A binder for this site on a dehydratase from Alphaproteobacteria has to cover a patch of aromatic and aliphatic side chains that spreads across helices and an adjoining loop. Acidic and basic residues border the patch, so burying it also brings the binder close to charged groups.

Target sequence: MGGTVDGRTGDHVLLAPPFIVTDDQIGEITDLGSYTFNRDEIIAFAREFDPQPFHLDEAAAKASLFGALCASGWHTSAIFIRQVVTHRLSGRTVTKHSGERGPTYGPSPGFRNLRWPKPVYVGDTIEFRARLAEKIDLRSRPGRGILASEVQARNQKGEIVFALISQILADRREPYRPT

Starting design, a 70-residue minibinder: GVQELKKELKALDVDDEKGQKKFAKKAQKYKLEAAKDPDDIEALAKLAAHMQFNVQVQKENGKPLYFYFF

Predicted complex (target, then binder):
Amino acid sequence: MGGTVDGRTGDHVLLAPPFIVTDDQIGEITDLGSYTFNRDEIIAFAREFDPQPFHLDEAAAKASLFGALCASGWHTSAIFIRQVVTHRLSGRTVTKHSGERGPTYGPSPGFRNLRWPKPVYVGDTIEFRARLAEKIDLRSRPGRGILASEVQARNQKGEIVFALISQILADRREPYRPT
Amino acid sequence: GVQELKKELKALDVDDEKGQKKFAKKAQKYKLEAAKDPDDIEALAKLAAHMQFNVQVQKENGKPLYFYFF
């Protein structure tokens, strides 16, 4: 029974199949939601991880090159991860059968090119979006590929405050979408 | 805390499958904790520690550690 699921035997050596992704399309935008940074949370996070004066004290921040209290870039980065997790847990794409698939671990990339082009200030509302940029075959891992997405987060003025390229392992044989 | 987590992360053998599994398991724990309680600043800080460590590994090894929820 299990052997018939893969269907075919033979000819893997010369005719490695092209990557066959699920329903996801190049250019597809995923809305990861928005988050508004408030003063007390900015200060509390900075005390835990990145205790620079311009993240902790409004007067020091006003005197700095930033001009106002701003969040650590690492705070924004952690919020991004939470937005991704919350999006996946919303249940919009996974059936119970699909949800039984275990995660894949290994040396493959998770994200690269992390940047913070502009500060996040108190009261800024940050919108996180991911655009599918590339589907990458894993020839050493038949049946799997990587979805590379450009992640950008923008403030209410449309300015980019956070960016990276995410890489997510995908199953070539089954769609991500629920039936 | 966060400082203890940083020490634990530094001790991982990231070139080894066992070390990479430990990294992914810890990252998964704090991702879920941060999603469960949006006011949990410590969970966010621990996520930041994992991301910062990943950046450092990228600089040293030329590729990042794998994240389950990316």
């Amino acid at each position: 029974m299990g052997g018939t699921v893969d269907g075919r035997t033979g000819d893997h050596v010369l005719l490695a199949p092209p990557f066959i992704v699920t329903d996801d399309q190049i250019g597809e935008i995923t809305d990861l939601g928005s988050y508004t940074f408030n003063r007390d949370e900015i200060i509390a996070f900075a005390r835990e991880f990145d205790p620079q004066p311009f993240h902790l004290d409004e007067a020091a921040a006003k005197a700095s090159l930033f001009g106002a209290l701003c969040a650590s870039g690492w705070h924004t980065s952690a919020i991004f991860i939470r937005q991704v997790v919350t999006h996946r847990l919303s249940g919009r794409t996974v059936t119970k059968h699909s949800g039984e698939r275990g995660p894949t671990y290994g040396p493959s990339p998770g994200f690269r090119n992390l940047r913070w082009p502009k500060p996040v200030y108190v009261g800024d509302t940050i919108e996180f979006r991911a655009r599918l940029a590339e589907k990458i075959d894993l020839r050493s891992r038949p049946g799997r590929g990587i979805l590379a997405s450009e992640v950008q987060a923008r403030n209410q003025k449309g300015e980019i405050v956070f960016a990276l390229i995410s890489q997510i392992l995908a199953d070539r044989r089954e769609p991500y979408r629920p039936t | 805390g966060v400082q203890e987590l940083k020490k634990e992360l530094k001790a991982l053998d990231v070139d080894d499958e066992k070390g990479q599994k430990k990294f992914a398991k810890k990252a998964q724990k704090y991702k879920l904790e941060a999603a469960k309680d949006p006011d949990d600043i410590e969970a966010l800080a621990k996520l930041a520690a994992h991301m910062q460590f990943n950046v450092q590994v990228q600089k040293e090894n030329g590729k990042p550690l794998y994240f389950y929820f990316f």

All structures and binding effects described here are computed predictions, and none has been measured. Each variant applies its edits to the binder that is the current lead, initially the starting design.

Variant 1 combines Q52->K and Y68->G. In helix 3, Q52 rests against target F49 and W74, while Y68, in the C-terminal loop, only grazes target T104 and Y105. The variant is far less likely to bind, by the model. No reliable pose emerges, so the contacts cannot explain the loss.

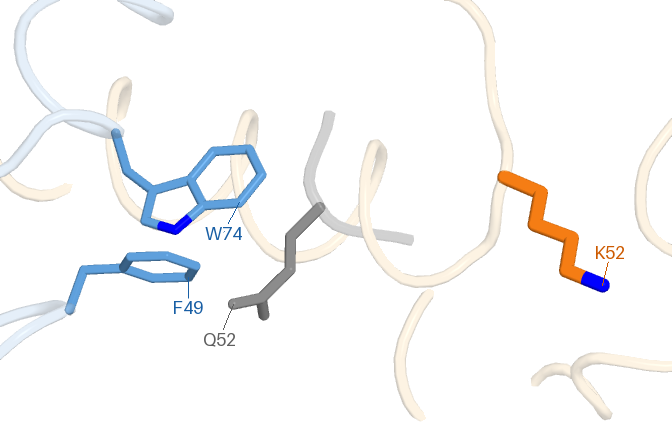
Q52->K, overlaid on the earlier pose near target F49 and W74, with the old side chain gray, the new one orange and target residues blue. Here and below, any dashes link polar atoms that lie close in one sampled model; the description keeps to bonds found in a majority of the models.

Variant 2 makes K6->R, F67->L and F70->V. K6 in helix 1 touches target F49, F67 has no persistent partner, and the terminal F70 lies against target I81 and F111. The modelled interaction gets much weaker, and the binder cannot be placed with confidence. Valine may be too small to replace the F70 ring, although the other edits could contribute.

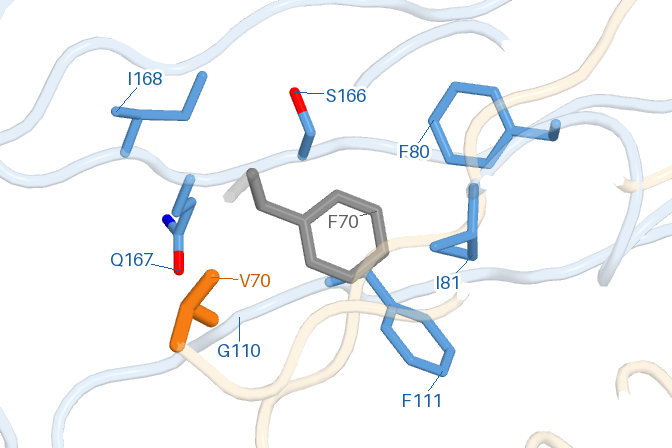
F70->V, overlaid on the earlier pose near target F80, I81 and F111.

Variant 3 carries K31->E and D39->K. K31 in helix 2 contacts target I81 and V85, and the loop residue D39 sits near the like charge of target E41. The modelled interaction gets stronger, and this variant becomes the current lead. E31 keeps the same partners, while K39 forms a salt bridge with target E41. The pose shifts: binder P38 trades a backbone hydrogen bond to target R82 for packing against target Y35 and R82, and binder I41 reaches target E48. Turning repulsion into attraction is a plausible cause, though neither edit is tested alone.

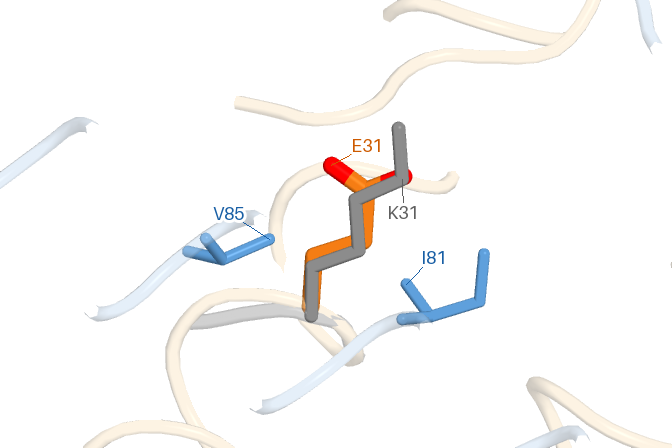
K31->E beside target I81 and V85.

Variant 4 introduces K18->E, A24->S and Q52->K. K18 makes no lasting contact, A24 brushes target P107, and Q52 meets target F49 and W74. By the model, binding is less likely. K52 retains both aromatic partners, and neither E18 nor S24 engages the target. Elsewhere, binder F67 leaves target I81 and binder F69 loses its backbone hydrogen bond to target R88, suggesting an indirect loosening of the tail.

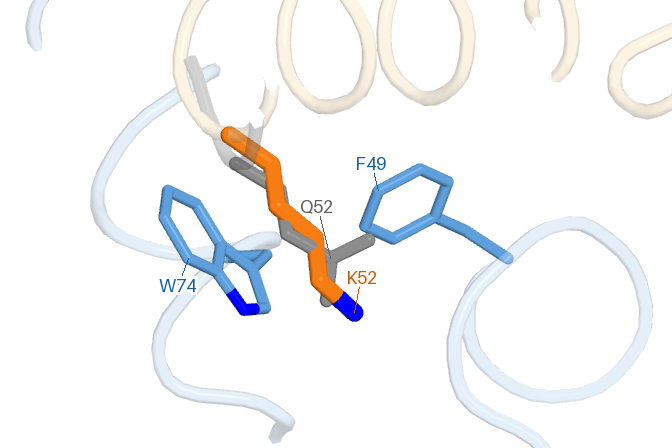
Q52->K beside target F49 and W74.

Variant 5 makes A35->Y, A49->V and Y68->I. A35 touches target V85, A49 touches target F49, and Y68 now lies on target G106 and P107. The result is a much weaker modelled interaction. Y35 adds target L89, V49 keeps its partner and I68 keeps only P107, but the binder's K39 salt bridge and F69 hydrogen bond disappear. Extra bulk at the alanine positions may push the surfaces out of register.

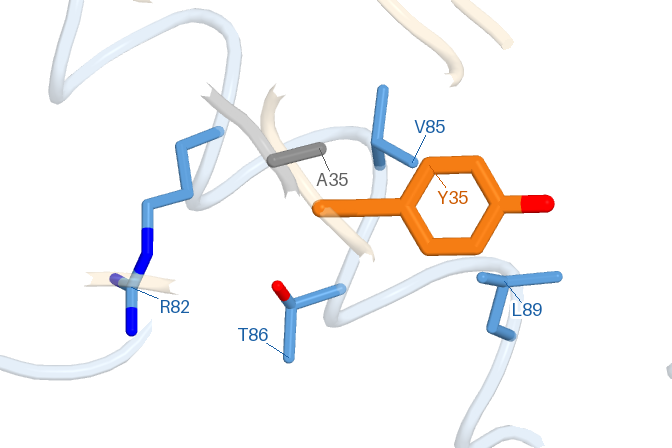
A35->Y among target R82, V85, T86 and L89.

Variant 6 pairs A35->D with M51->W. A35 adjoins target V85, and M51 in helix 3 nestles among target W74, S77, I81 and F111. Binding becomes far less likely in the model, which finds no dependable pose. Tryptophan might overfill the pocket, or aspartate might be costly to bury against valine.

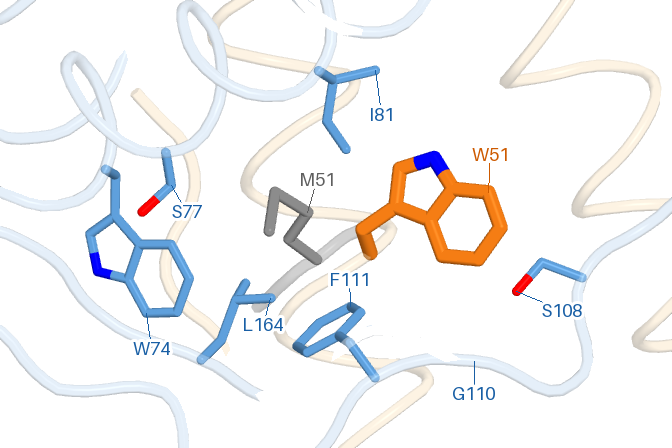
M51->W, overlaid on the earlier pose among target W74, S77, I81 and F111.

Variant 7 combines A48->I, Q52->E and Y66->F. A48 fits against target F45, F49 and W74, Q52 shares the latter two, and Y66 lies along target P107, S108 and P109. The modelled interaction weakens sharply. I48 exchanges target F45 for S77 and A78, E52 keeps only W74, and F66 keeps only P109. Binder A34 and N54 also lose their packing, so a larger residue at 48 may be wedging the helix away.

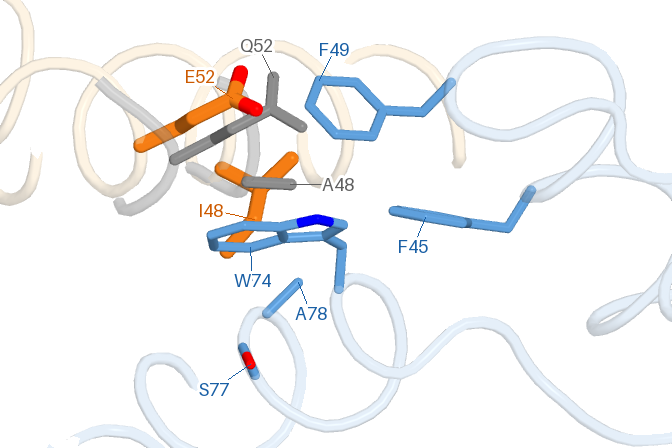
A48->I and Q52->E near target F45, F49 and W74.

Variant 8 carries M51->F, in the pocket lined by target W74, S77, I81 and F111, and Y66->F, beside target P107 to P109. It is about as likely to bind as the current lead, by the model, and is not kept. F51 additionally reaches target L114, F66 swaps target S108 for L169, and binder I41 loses target E48. The pocket apparently accommodates a phenyl ring.

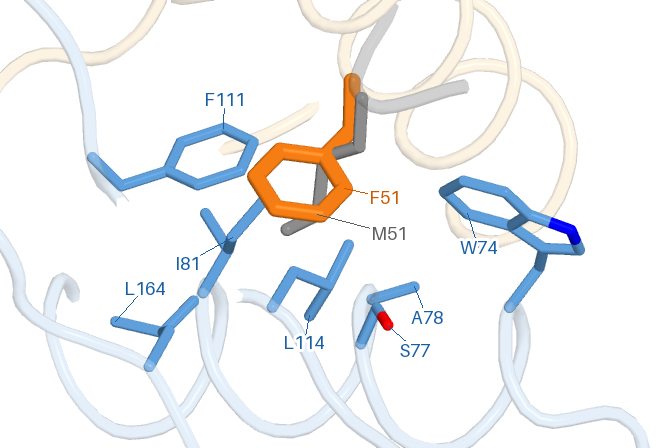
M51->F among target W74, I81, F111 and L114.

Variant 9 makes L44->A and F69->R. L44 in helix 3 contacts target F45, A78 and I79. F69 contacts target I81, V84 and I168 and has a backbone hydrogen bond to target R88. The model rates binding as much less likely and settles on no clear pose. Both edits remove hydrophobic packing, and the new arginine may also repel target R88, so either could be responsible.

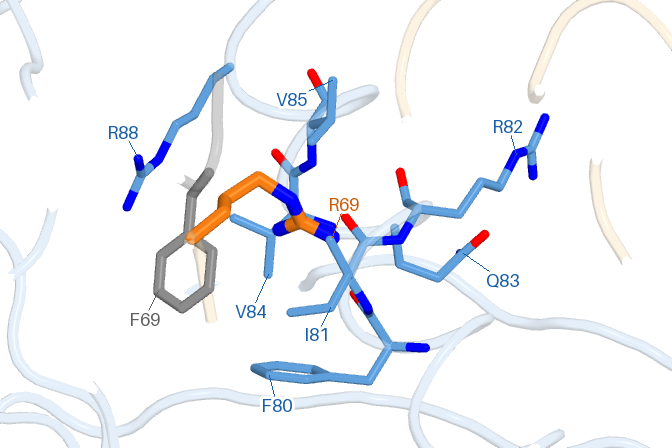
F69->R, overlaid on the earlier pose near target I81, V84 and R88.

Variant 10 introduces A24->S, H50->L and Q52->K. A24 skims target P107, H50 has no regular partner, and Q52 leans on target F49 and W74. This variant is more likely to bind, by the model, and becomes the current lead. S24 and L50 make no stable contact, and K52 keeps both aromatic neighbours. Binder F70 gains target I81 as binder E31 leaves it, while binder F67 loses a backbone hydrogen bond with target S108 and Y68 its packing against target P107. The contrast with variant 4 points to gaining L50, retaining K18 or both. Leucine may stabilize helix 3, but direct contacts do not explain the gain.

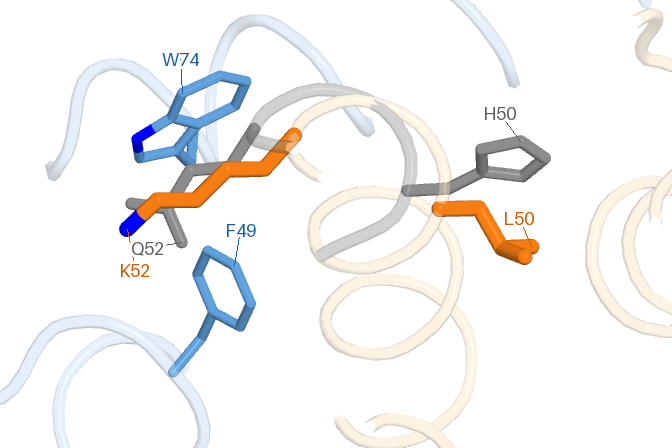
Q52->K and H50->L, with target F49 and W74.

Variant 11 combines G19->D, K63->V and F69->D. Of these, only F69 consistently engages the target, now touching V85 and L89 and hydrogen bonding to R88. The modelled interaction gets weaker. D69 holds none of those contacts, the pose shifts, and binder Y66 and F67 lose target S108 and I81 respectively. A carboxylate probably suits this nonpolar surface poorly.

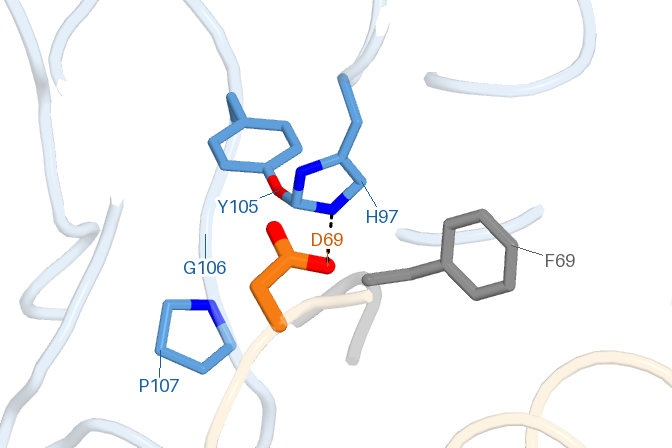
F69->D, with the old binder overlaid on the new pose, near target H97, Y105 and P107.

Variant 12 pairs K18->E, outside the interface, with F69->E, at the position that meets target V85, R88 and L89. By the model, it is less likely to bind. E69 finds no lasting partner, and in the shifted pose binder P64 and Y66 come off target P109. The parallel with variant 11 suggests that the F69 ring helps anchor the tail.

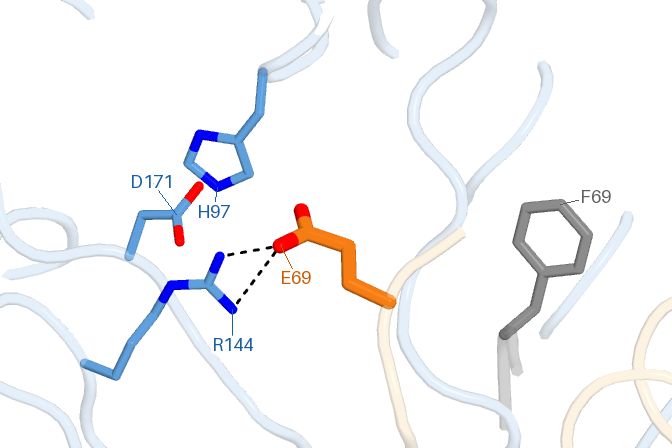
F69->E, with the old binder overlaid on the new pose, near target H97, R144 and D171.

Variant 13 makes V55->L and Y68->G. V55 in helix 3 touches target F111, and Y68 only skirts target G106 and P107. The modelled interaction is essentially unchanged, and the current lead stays. L55 still meets F111, G68 makes no regular contact, and gains and losses elsewhere may offset each other.

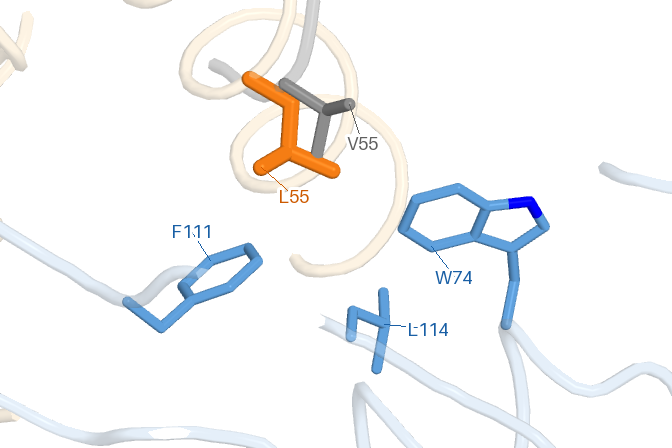
V55->L near target W74, F111 and L114.

Variant 14 joins K18->E, where there is no steady partner, to Y68->G, where contact with target G106 and P107 is marginal. Binding is about equally likely in the model, and neither edit is kept. E18 remains uninvolved, G68 grazes target Y105, and binder A35 loses target V85. This tolerance points to F69->E as the likelier problem in variant 12. Since K52 and G68 coexist here, the loss in variant 1 seems to depend on the surrounding sequence.

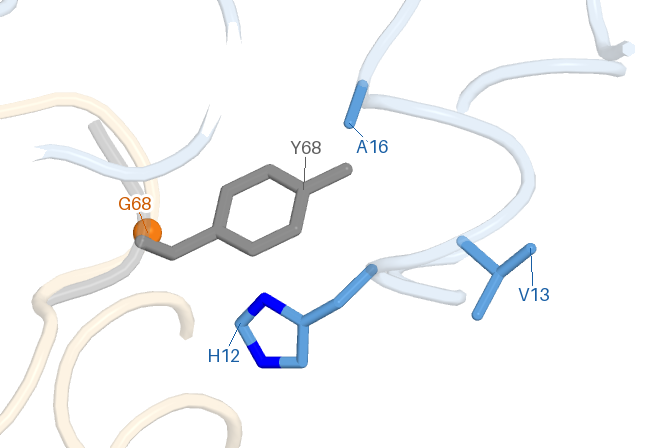
Y68->G, with target H12, V13 and A16.

Variant 15 carries I41->L, A45->N and Y66->F. In helix 3, I41 contacts target E41, A44, F45 and E48, and A45 lightly touches target F45, E48 and F49. Y66 now hydrogen bonds to the backbone of target V5 and rests against target V5, R8, S108 and P109. The modelled interaction weakens. L41 keeps only A44 and F45, N45 presses against F45 and E48, and F66 loses V5 and R8. Despite new contacts from binder L47 and F70, the missing hydroxyl or the reduced packing at 41 may account for the decline.

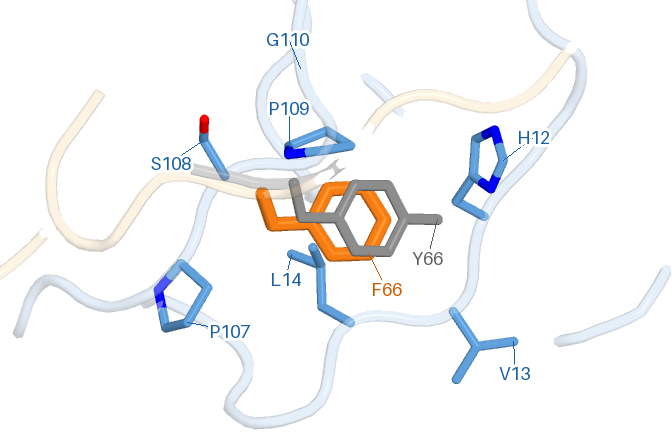
Y66->F near target P107, S108 and P109.

The best design overall is variant 10, which carries K31->E and D39->K together with A24->S, H50->L and Q52->K. By the model, it is far more likely to bind than the starting design, and its interface is predicted with confidence.

Final sequence: GVQELKKELKALDVDDEKGQKKFSKKAQKYELEAAKDPKDIEALAKLAALMKFNVQVQKENGKPLYFYFF

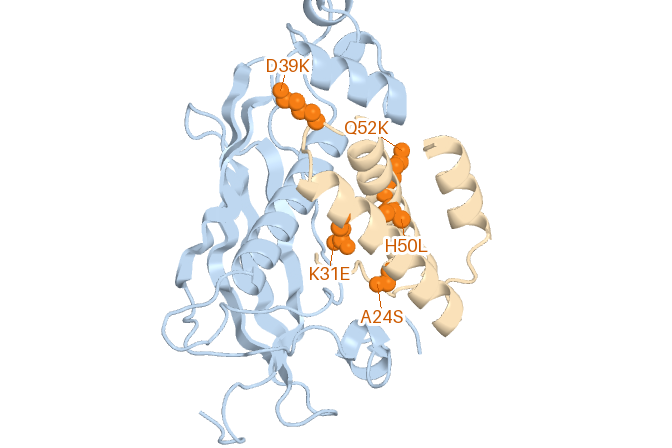
The final complex, with the target pale blue, the binder pale orange and side chains that differ from the start as orange spheres.

The predictions favor a largely nonpolar helix face over target F45, F49, W74, I81 and F111. On the binder, this means branched aliphatic residues at 41 and 44, small ones at 48 and 49, methionine or phenylalanine at 51, and valine or leucine at 55. At the rim, they favor lysine at 39 opposite target E41, introduced alongside E31, while L50 and K52 are supported only as part of a combination. The binder's tail adds aromatic anchors: Y66 against target V5 and P109, F69 against target V85 and L89, and F70 against target F80, I81 and F111. Position 68 can do without its ring in the final design.

Because the edits come in groups, the features to avoid are inferred. The predictions disfavor a charge at binder position 69, smaller side chains at 44 or 70, tyrosine or aspartate at 35, added bulk at 48 or 49, and tryptophan at 51.